Substitutions in an antibody Fv against BH2962

The target is the BH2962 protein of Halalkalibacterium halodurans.

Target sequence (residues carry no prefix): MRQLEIIQRWIDENQLVVISLLEDDRKVIGRILHYDSKNRACLVYDDDGKSVHHLALTEIQSIKRTDGMKKGG

Starting Fv (heavy chain H:, light chain L:, each numbered sequentially): VH: EVQLVESGGGLVQPGGSLRLSCAASEFSVSSYDMSWVRQAPGKGLEWVSVITTDVLILYADSVKGRFTISRDSSKNTLYLQMNSLRAEDTAVYYCARDYSEDGGGYWGQGTLVTVSS VL: DIQMTQPPSPLFASVGDRVTITCRASQSVKDYLAWYQQKPGKAPKLLIYKASNLESGVPSRFSGSGSETEFTLTISSLQPDDFATYYCQQDYSETITFGQGTKVEIK

The two are predicted to dock like this:
């Protein structure tokens, strides 16, 4: 499926993403480190929290890429 | 039968906002890749956004930062929040269920968005 | 973005003609290519998905072929109902793109 090719490209490019969680509309801004398509789960580095999360897709509302925040200085 | 019904179109001034809705029947919006595609009057088709079954969200460059796709499985509805609207966003907006490995692509009849002073 | 190029409109044809419409991608899209038909005032309708698979309910006179960068939609014997605009679409890349459309008009 093309979705796996896109996710793998994001992993390979260390693409910054916004992951919106179902719980309390929380967001993780970070990078997908690994995607387990069989178990429908991913490993995500939280850029702000400087920590790694293991997330099931059942916890996720959406994942979207961002072109990064422009450094304000 | 599979049906997609768009609503929320209308006349809005540049810089304004609209939220489009697409109510789906006979299938779950979470089980398929779902897209918004637009067509300016007299012009061709332009893809706007997709939310995939792996909950990836992708946007056309022309709408990034201004438009937000989402879905609500409890209401079986797809949404497009459109902010900072421009004249070039004037189009009929279609909700589409993207085809899968077994086909099954369907489109609604569209809702007209007009962005004019 | 992957650019999808179709022949310019209009393409003039008569009932009974074999009609071919080509679609070229600026880079490989493998077989992630679909063909749509659109009539004035109507939503597009899926004809062909994954380059060559006929969508359920679409007449067998429609067929698709090709891979990578060159694709063809064929109507083996044009019927009155087939005068319409045809779009190719790739969904291989992150940015889904359509060809500009090819309108088939009565000769």
């Amino acid at each position: 499926m093309r979705q796996l090719e896109i996710i793998q490209r994001w992993i390979d490019e260390n693409q910054l993403v916004v992951i919106s969680l179902l719980e309390d509309d929380r967001k993780v801004i970070g990078r997908i480190l690994h995607y387990d398509s069989k178990n429908r789960a991913c490993l995500v580095y939280d850029d702000d929290g400087k920590s790694v999360h293991h997330l099931a897709l059942t916890e996720i509302q959406s994942i979207k890429r961002t072109d990064g925040m422009k450094k304000g200085g | 039968e599979v049906q997609l019904v768009e609503s929320g179109g209308g006349l809005v001034q540049p810089g304004g906002s609209l939220r489009l809705s697409c109510a789906a029947s006979e299938f779950s919006v979470s089980s398929y890749d779902m897209s918004w595609v637009r067509q300016a009057p007299g012009k061709g088709l332009e893809w706007v956004s997709v939310i995939t079954t792996d909950v990836l969200i992708l946007y056309a460059d022309s709408v990034k930062g201004r438009f937000t796709i989402s879905r609500d499985s409890s209401k079986n509805t797809l949404y497009l929040q459109m902010n900072s609207l421009r004249a070039e966003d004037t189009a009929v907006y279609y909700c589409a269920r993207d085809y899968s490995e077994d086909g099954g692509g369907y489109w609604g009849q569209g809702t007209l968005v007009t962005v004019s002073s | 973005d992957i650019q999808m190029t179709q022949p310019p409109s209009p393409l003039f044809a008569s009932v009974g003609d074999r009609v071919t419409i080509t679609c070229r991608a600026s880079q490989s899209v493998k077989d992630y290519l679909a063909w749509y038909q659109q009539k004035p005032g109507k939503a597009p309708k899926l004809l062909i998905y994954k380059a060559s698979n006929l969508e359920s309910g679409v007449p067998s006179r429609f067929s698709g072929s090709g891979s990578e960068t060159e694709f063809t939609l064929t109507i083996s014997s044009l019927q009155p109902d087939d005068f319409a605009t045809y779009y190719c679409q790739q969904d291989y890349s992150e940015t889904i793109t359509f060809g500009q459309g090819t309108k088939v008009e009565i000769k």

All structures and outcomes here come from computed predictions, and none has been measured.

Q: Trial 1 makes H:L56I, L:D91Y and L:S93N. H:L56 lies against I6, I7, W10 and I63, L:D91 forms a salt bridge with R2, and L:S93 has no steady contact. How does this compare with the start?

A: Predicted affinity falls, and the start remains the running best. The complex cannot be modelled reliably. Losing the salt bridge or reshaping the leucine could be responsible.

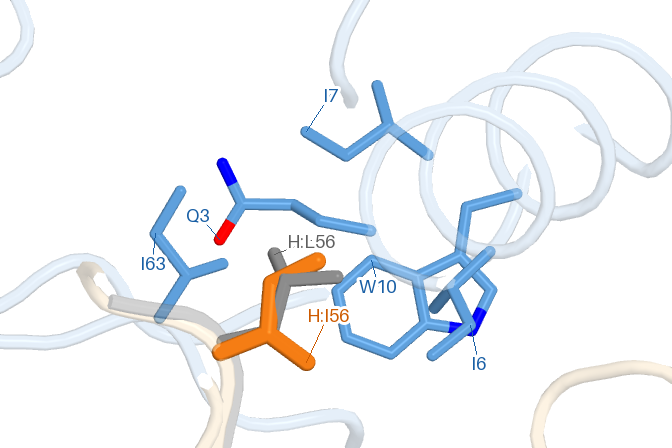
H:L56I beside Q3, I6, I7, W10 and I63, with the old side chain gray, the new one orange and target residues blue. Throughout, dashed lines are the polar contacts of just the one model drawn; the text counts only contacts that most of the models share.

Q: Trial 2 makes H:D54N, H:D98E and L:N53T. H:D54 touches Q3 and L57, hydrogen-bonds to Q3 and Y35, and pairs with R40. H:D98 grazes R2, and L:N53 has no steady contact. What follows?

A: A large predicted gain carries all three into the running best. H:N54 gives up the salt bridge but adds a hydrogen bond to Q3 and touches I7. The other two make no steady contact. Elsewhere, H:L58 reaches M1 and the L:Y92 backbone bonds to R2. A better seat on the target's N-terminus may explain the gain, though no single substitution can be credited.

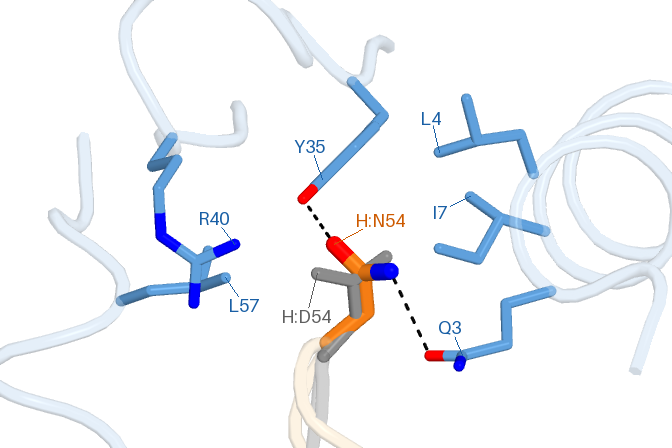
H:D54N among Q3, I7, Y35, R40 and L57.

Q: Trial 3 makes H:I57E. The isoleucine rests against S62 and K64 and pairs backbone to backbone with I63. How does glutamate fare?

A: Predicted affinity rises sharply, and H:E57 joins the running best. It keeps those contacts and adds a hydrogen bond to S62. That bond probably helps, as may a negative charge near K64, although no salt bridge appears.

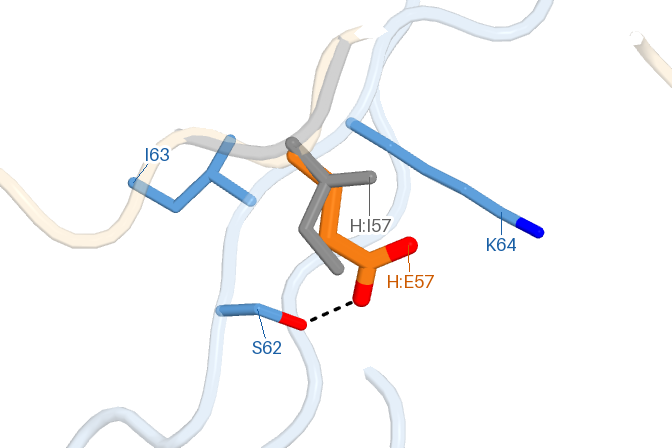
H:I57E beside S62, I63 and K64.

Q: Trial 4 makes L:Y32M and L:D91W. In the running best, L:Y32 touches M1 and R2, and L:D91 hydrogen-bonds to the M1 backbone. What is the effect?

A: The pair brings a predicted loss and is dropped. Both new residues touch R2, and L:W91 forms a backbone hydrogen bond with it. However, both lose M1, as do H:V50 and H:L58, suggesting that the target's first residue has been dislodged.

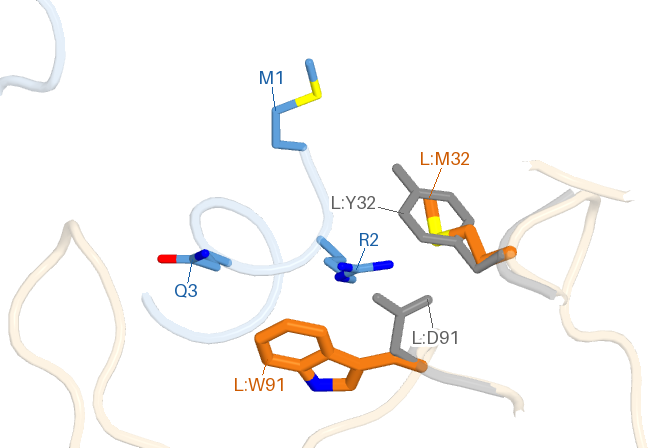
L:Y32M and L:D91W near M1, R2 and Q3.

Q: Trial 5 makes H:N54D and H:Y59G. H:N54 hydrogen-bonds to Q3 and Y35, while H:Y59 only brushes K64. Which way does the prediction move?

A: Predicted affinity increases, and both enter the running best. H:D54 recovers the R40 salt bridge and the L57 contact, while H:G59 has no steady contact. The bridge may help, but so may a loop freed by glycine. The result cautions against crediting asparagine for trial 2.

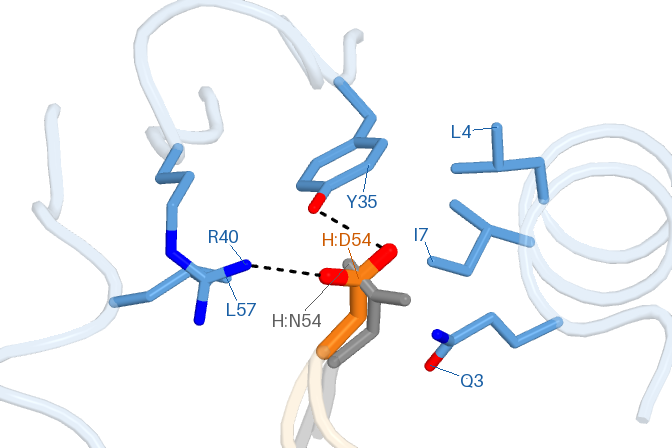
H:N54D among Q3, Y35, R40 and L57.

Q: Trial 6 makes H:D54L, replacing the aspartate that bonds to Y35 and R40 and touches Q3 and L57. What does leucine do?

A: Predicted affinity is about level, so H:D54 stays. Leucine keeps the backbone hydrogen bond to Q3 and lies against Q3, L4, I7 and Y35. Hydrophobic contact apparently makes up for the lost polar bonds at this mixed site.

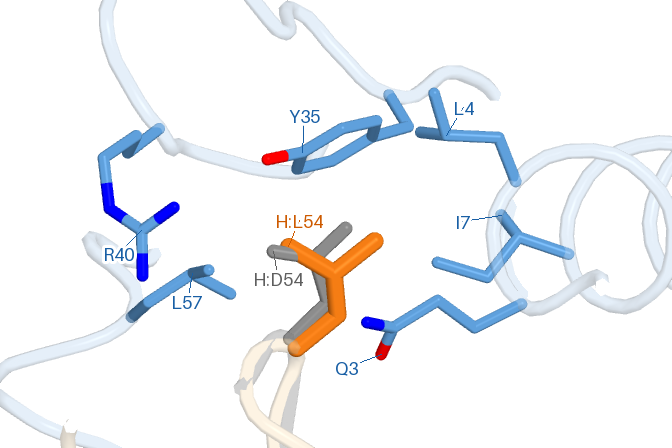
H:D54L among Q3, L4, I7, Y35 and R40.

Q: Trial 7 makes H:L58N, where the leucine touches M1 and W10. How does the design respond?

A: Predicted affinity falls steeply, and H:L58 is retained. Asparagine holds neither residue, and new contacts with Q3 elsewhere do not compensate. A short polar amide is probably a poor partner for methionine and an indole ring.

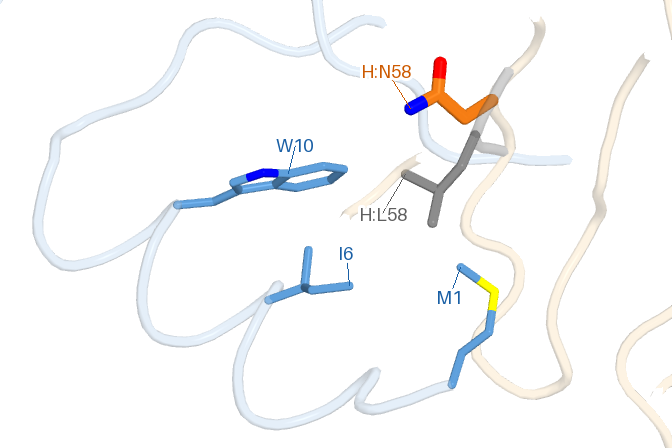
H:L58N near M1, I6 and W10.

Q: Trial 8 makes H:D33G. By now the aspartate only skims M1 and Q3. What does removing its side chain do?

A: The prediction hardly moves, and the running best stands. Glycine has no steady contact, while L:Y32 picks up M1. Although H:D33 paired with R2 in the starting design, it seems dispensable in this arrangement.

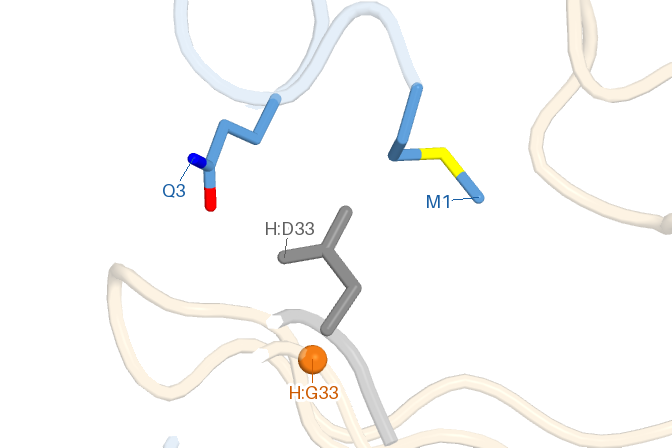
H:D33G near M1 and Q3.

Q: Trial 9 makes L:S93G, at a serine in faint contact with M1. What happens?

A: Predicted affinity is essentially unchanged, and L:S93 stays. Glycine merely grazes M1 and I6, so this side chain probably contributes little.

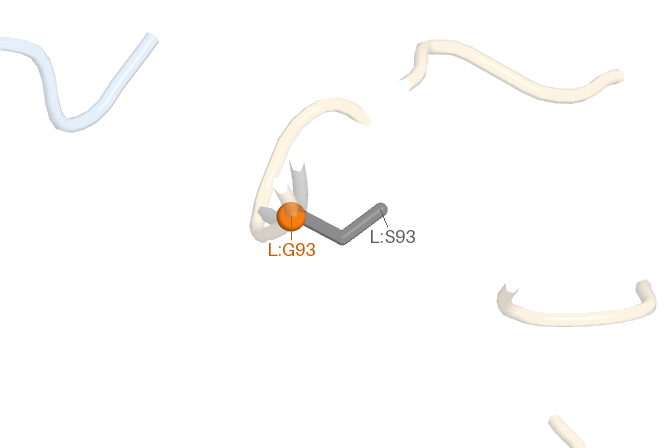
L:S93G, with no target residue near enough to be drawn.

Q: Trial 10 makes H:D54V, H:V55Q and H:E57Q. H:D54 bonds to Y35 and R40, H:V55 sits against I60 and I63, and H:E57 hydrogen-bonds to S62. What is the result?

A: All three are discarded after a large predicted loss. The backbone pairing with I63 survives, but the bonds to Y35, R40 and S62 vanish. H:Q55 bonds to the I60 backbone and no longer nestles against I63. Since leucine is tolerated at H:54, the changes at H:55 and H:57 are the likelier causes.

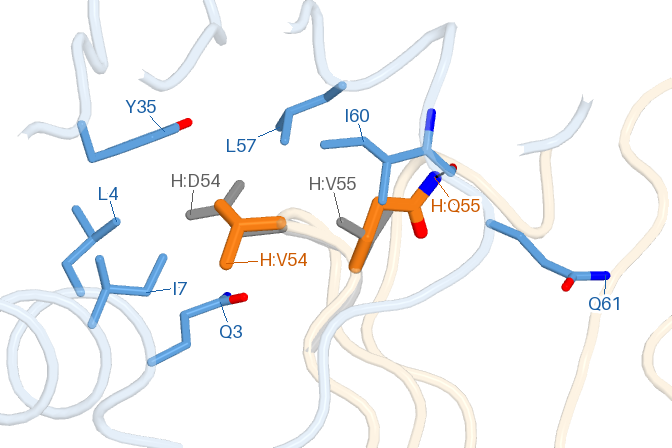
H:D54V and H:V55Q among Q3, I7, Y35, L57 and I60.

Q: Trial 11 makes H:D33A, H:T53S and H:V55I. H:D33 skims M1 and Q3, H:T53 hydrogen-bonds to Q3 and R40, and H:V55 touches I60 and I63. How do they fare?

A: Predicted affinity decreases greatly, leaving the running best in place. H:A33 has no steady contact, H:S53 keeps both bonds, and H:I55 adds L57. These contacts do not explain the loss. Glycine was harmless at H:33, which points tentatively to H:53 or H:55.

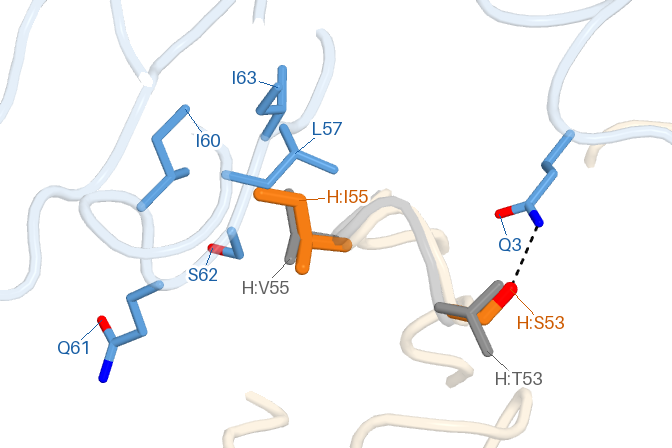
H:V55I and H:T53S near Q3, L57, I60 and I63.

Q: Trial 12 makes H:D54W and H:L56F. H:D54 bonds to Y35 and R40, and H:L56 lies against Q3, I6, I7 and W10. What do two aromatic rings do?

A: They give a predicted loss and are not kept. H:W54 spreads over L4, I7, Y35, D36, S37 and L57 without the aspartate's side-chain bonds, and H:F56 adds I63. Wider contact need not mean better fit, and either ring may crowd its site.

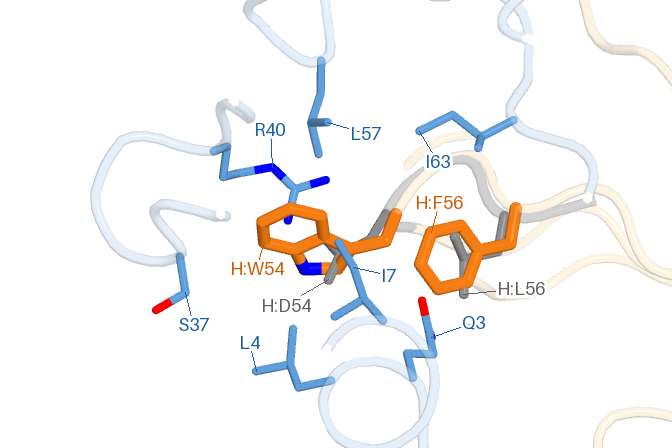
H:D54W and H:L56F among L4, I7, S37, R40, L57 and I63.

Q: Trial 13 makes H:T53Q, H:L56F and L:E94S. H:T53 bonds to Q3 and R40, and H:L56 touches the helix from Q3 to W10. L:E94 forms salt bridges with R9 and R65 and a hydrogen bond with W10. What follows?

A: Predicted affinity falls far, and the set is rejected. No trustworthy binding arrangement emerges. Serine lacks the charge and reach to bridge two arginines, a plausible cause, though the other substitutions may contribute.

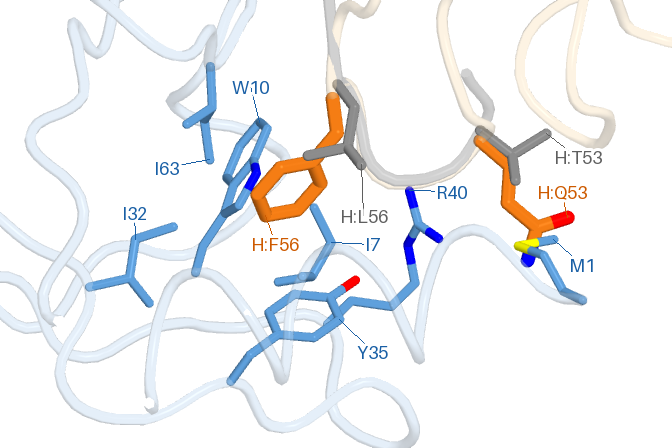
H:L56F and H:T53Q near I7, W10, Y35, R40 and I63.

Q: Trial 14 makes H:T52S, at a threonine that hydrogen-bonds to Q3. How does serine compare?

A: The predicted loss is large, so H:T52 stays. The Fv can no longer be placed on the target with confidence. Serine retains a hydroxyl, so threonine's methyl group may be needed to orient it or to brace the loop.

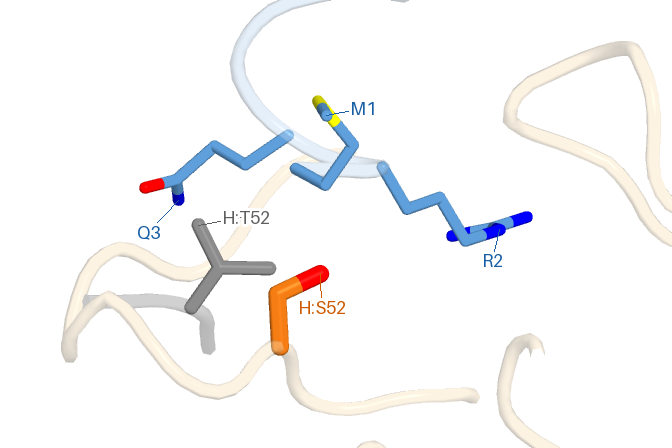
H:T52S near M1, R2 and Q3.

Q: Trial 15 makes H:T52F and H:L56V. H:T52 bonds to Q3, and H:L56 touches Q3, I6, I7 and W10. What is the effect?

A: Predicted affinity decreases sharply, and neither is kept. H:F52 touches R2, Q3 and I6 without the hydrogen bond, while H:V56 reaches only I7 and W10. H:D54 also loses its bonds to Q3 and Y35, suggesting that the loop has shifted.

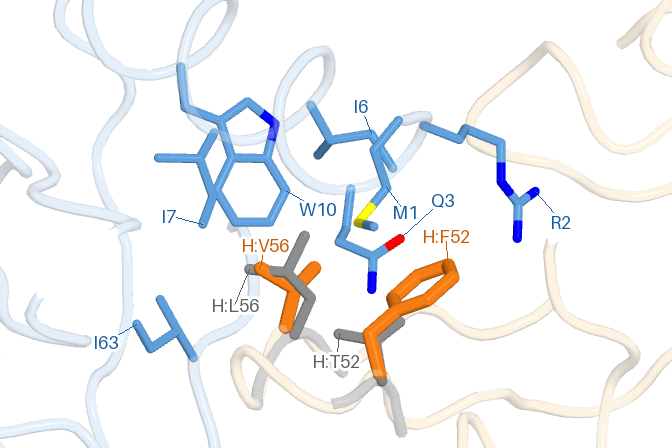
H:L56V and H:T52F among R2, Q3, I6, I7 and W10.

Q: Trial 16 makes H:L58M and L:D91A. H:L58 touches M1 and W10, and L:D91 bonds to the M1 backbone. How does this pair do?

A: A predicted loss leaves the running best unchanged. H:M58 trades W10 for I6, and L:A91 cannot make the hydrogen bond and only brushes M1. Either missing interaction could account for it.

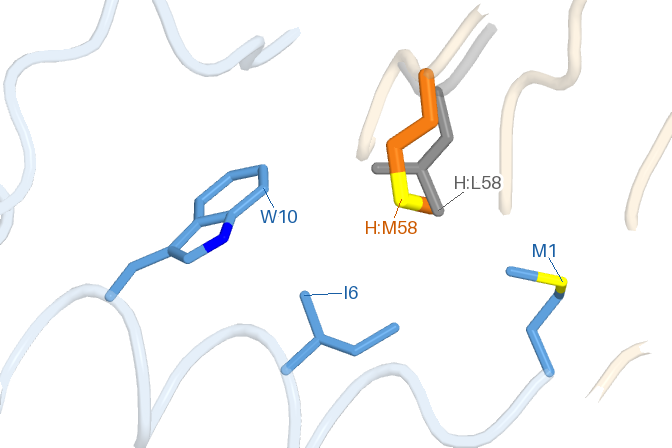
H:L58M near M1, I6 and W10.

Q: Trial 17 makes H:D33N, H:E57L and L:Y32E. H:D33 skims M1 and Q3, H:E57 bonds to S62 and touches K64, and L:Y32 lies against R2. What happens?

A: Predicted affinity falls heavily, and none is adopted. H:N33 remains marginal. L:E32 gains a salt bridge with R2, but L:Y92 loses its bond to that residue. H:L57 loses the S62 hydrogen bond, a likely contributor given the isolated effect of H:I57E.

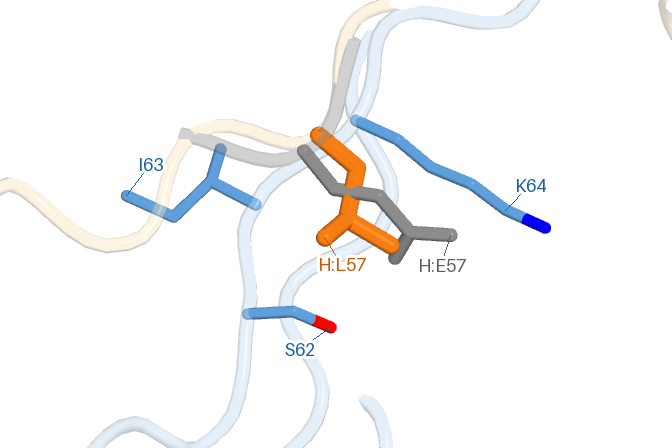
H:E57L beside S62, I63 and K64.

The overall best is the design from trial 5, a large predicted gain over the start, with a confidently modelled interface. It carries H:I57E, H:Y59G, H:D98E and L:N53T, and H:54 is again aspartate.

Final Fv: VH: EVQLVESGGGLVQPGGSLRLSCAASEFSVSSYDMSWVRQAPGKGLEWVSVITTDVLELGADSVKGRFTISRDSSKNTLYLQMNSLRAEDTAVYYCAREYSEDGGGYWGQGTLVTVSS VL: DIQMTQPPSPLFASVGDRVTITCRASQSVKDYLAWYQQKPGKAPKLLIYKASTLESGVPSRFSGSGSETEFTLTISSLQPDDFATYYCQQDYSETITFGQGTKVEIK

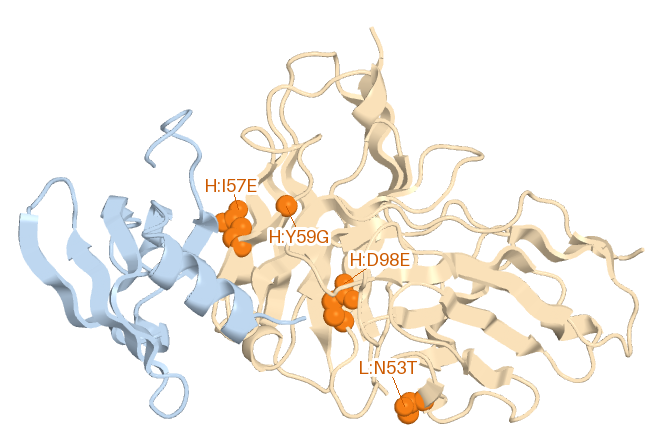
The final complex, target pale blue and binder pale orange, with side chains that differ from the start as orange spheres.

The predictions favor an interface carried by CDR-H2, whose H:V55 and H:E57 pair with the backbone of I63. Single substitutions give the firmest guidance: threonine at H:52 for Q3, glutamate at H:57 beside S62 and K64, and hydrophobic leucine at H:58 for M1 and W10. H:54 accepts aspartate or leucine, and glycine is tolerated at H:33 and L:93.

Grouped substitutions suggest, less firmly, keeping H:T53 for Q3 and R40, compact H:V55 against I60 and I63, and H:L56 against I6, I7 and W10. In the light chain they favor aromatic L:Y32 by R2, acidic L:D91 at the M1 backbone, and acidic L:E94 between R9 and R65. The predictions argue against serine at H:52, asparagine at H:58 and, more tentatively, aromatic bulk in CDR-H2 or any change that loosens the hold on M1.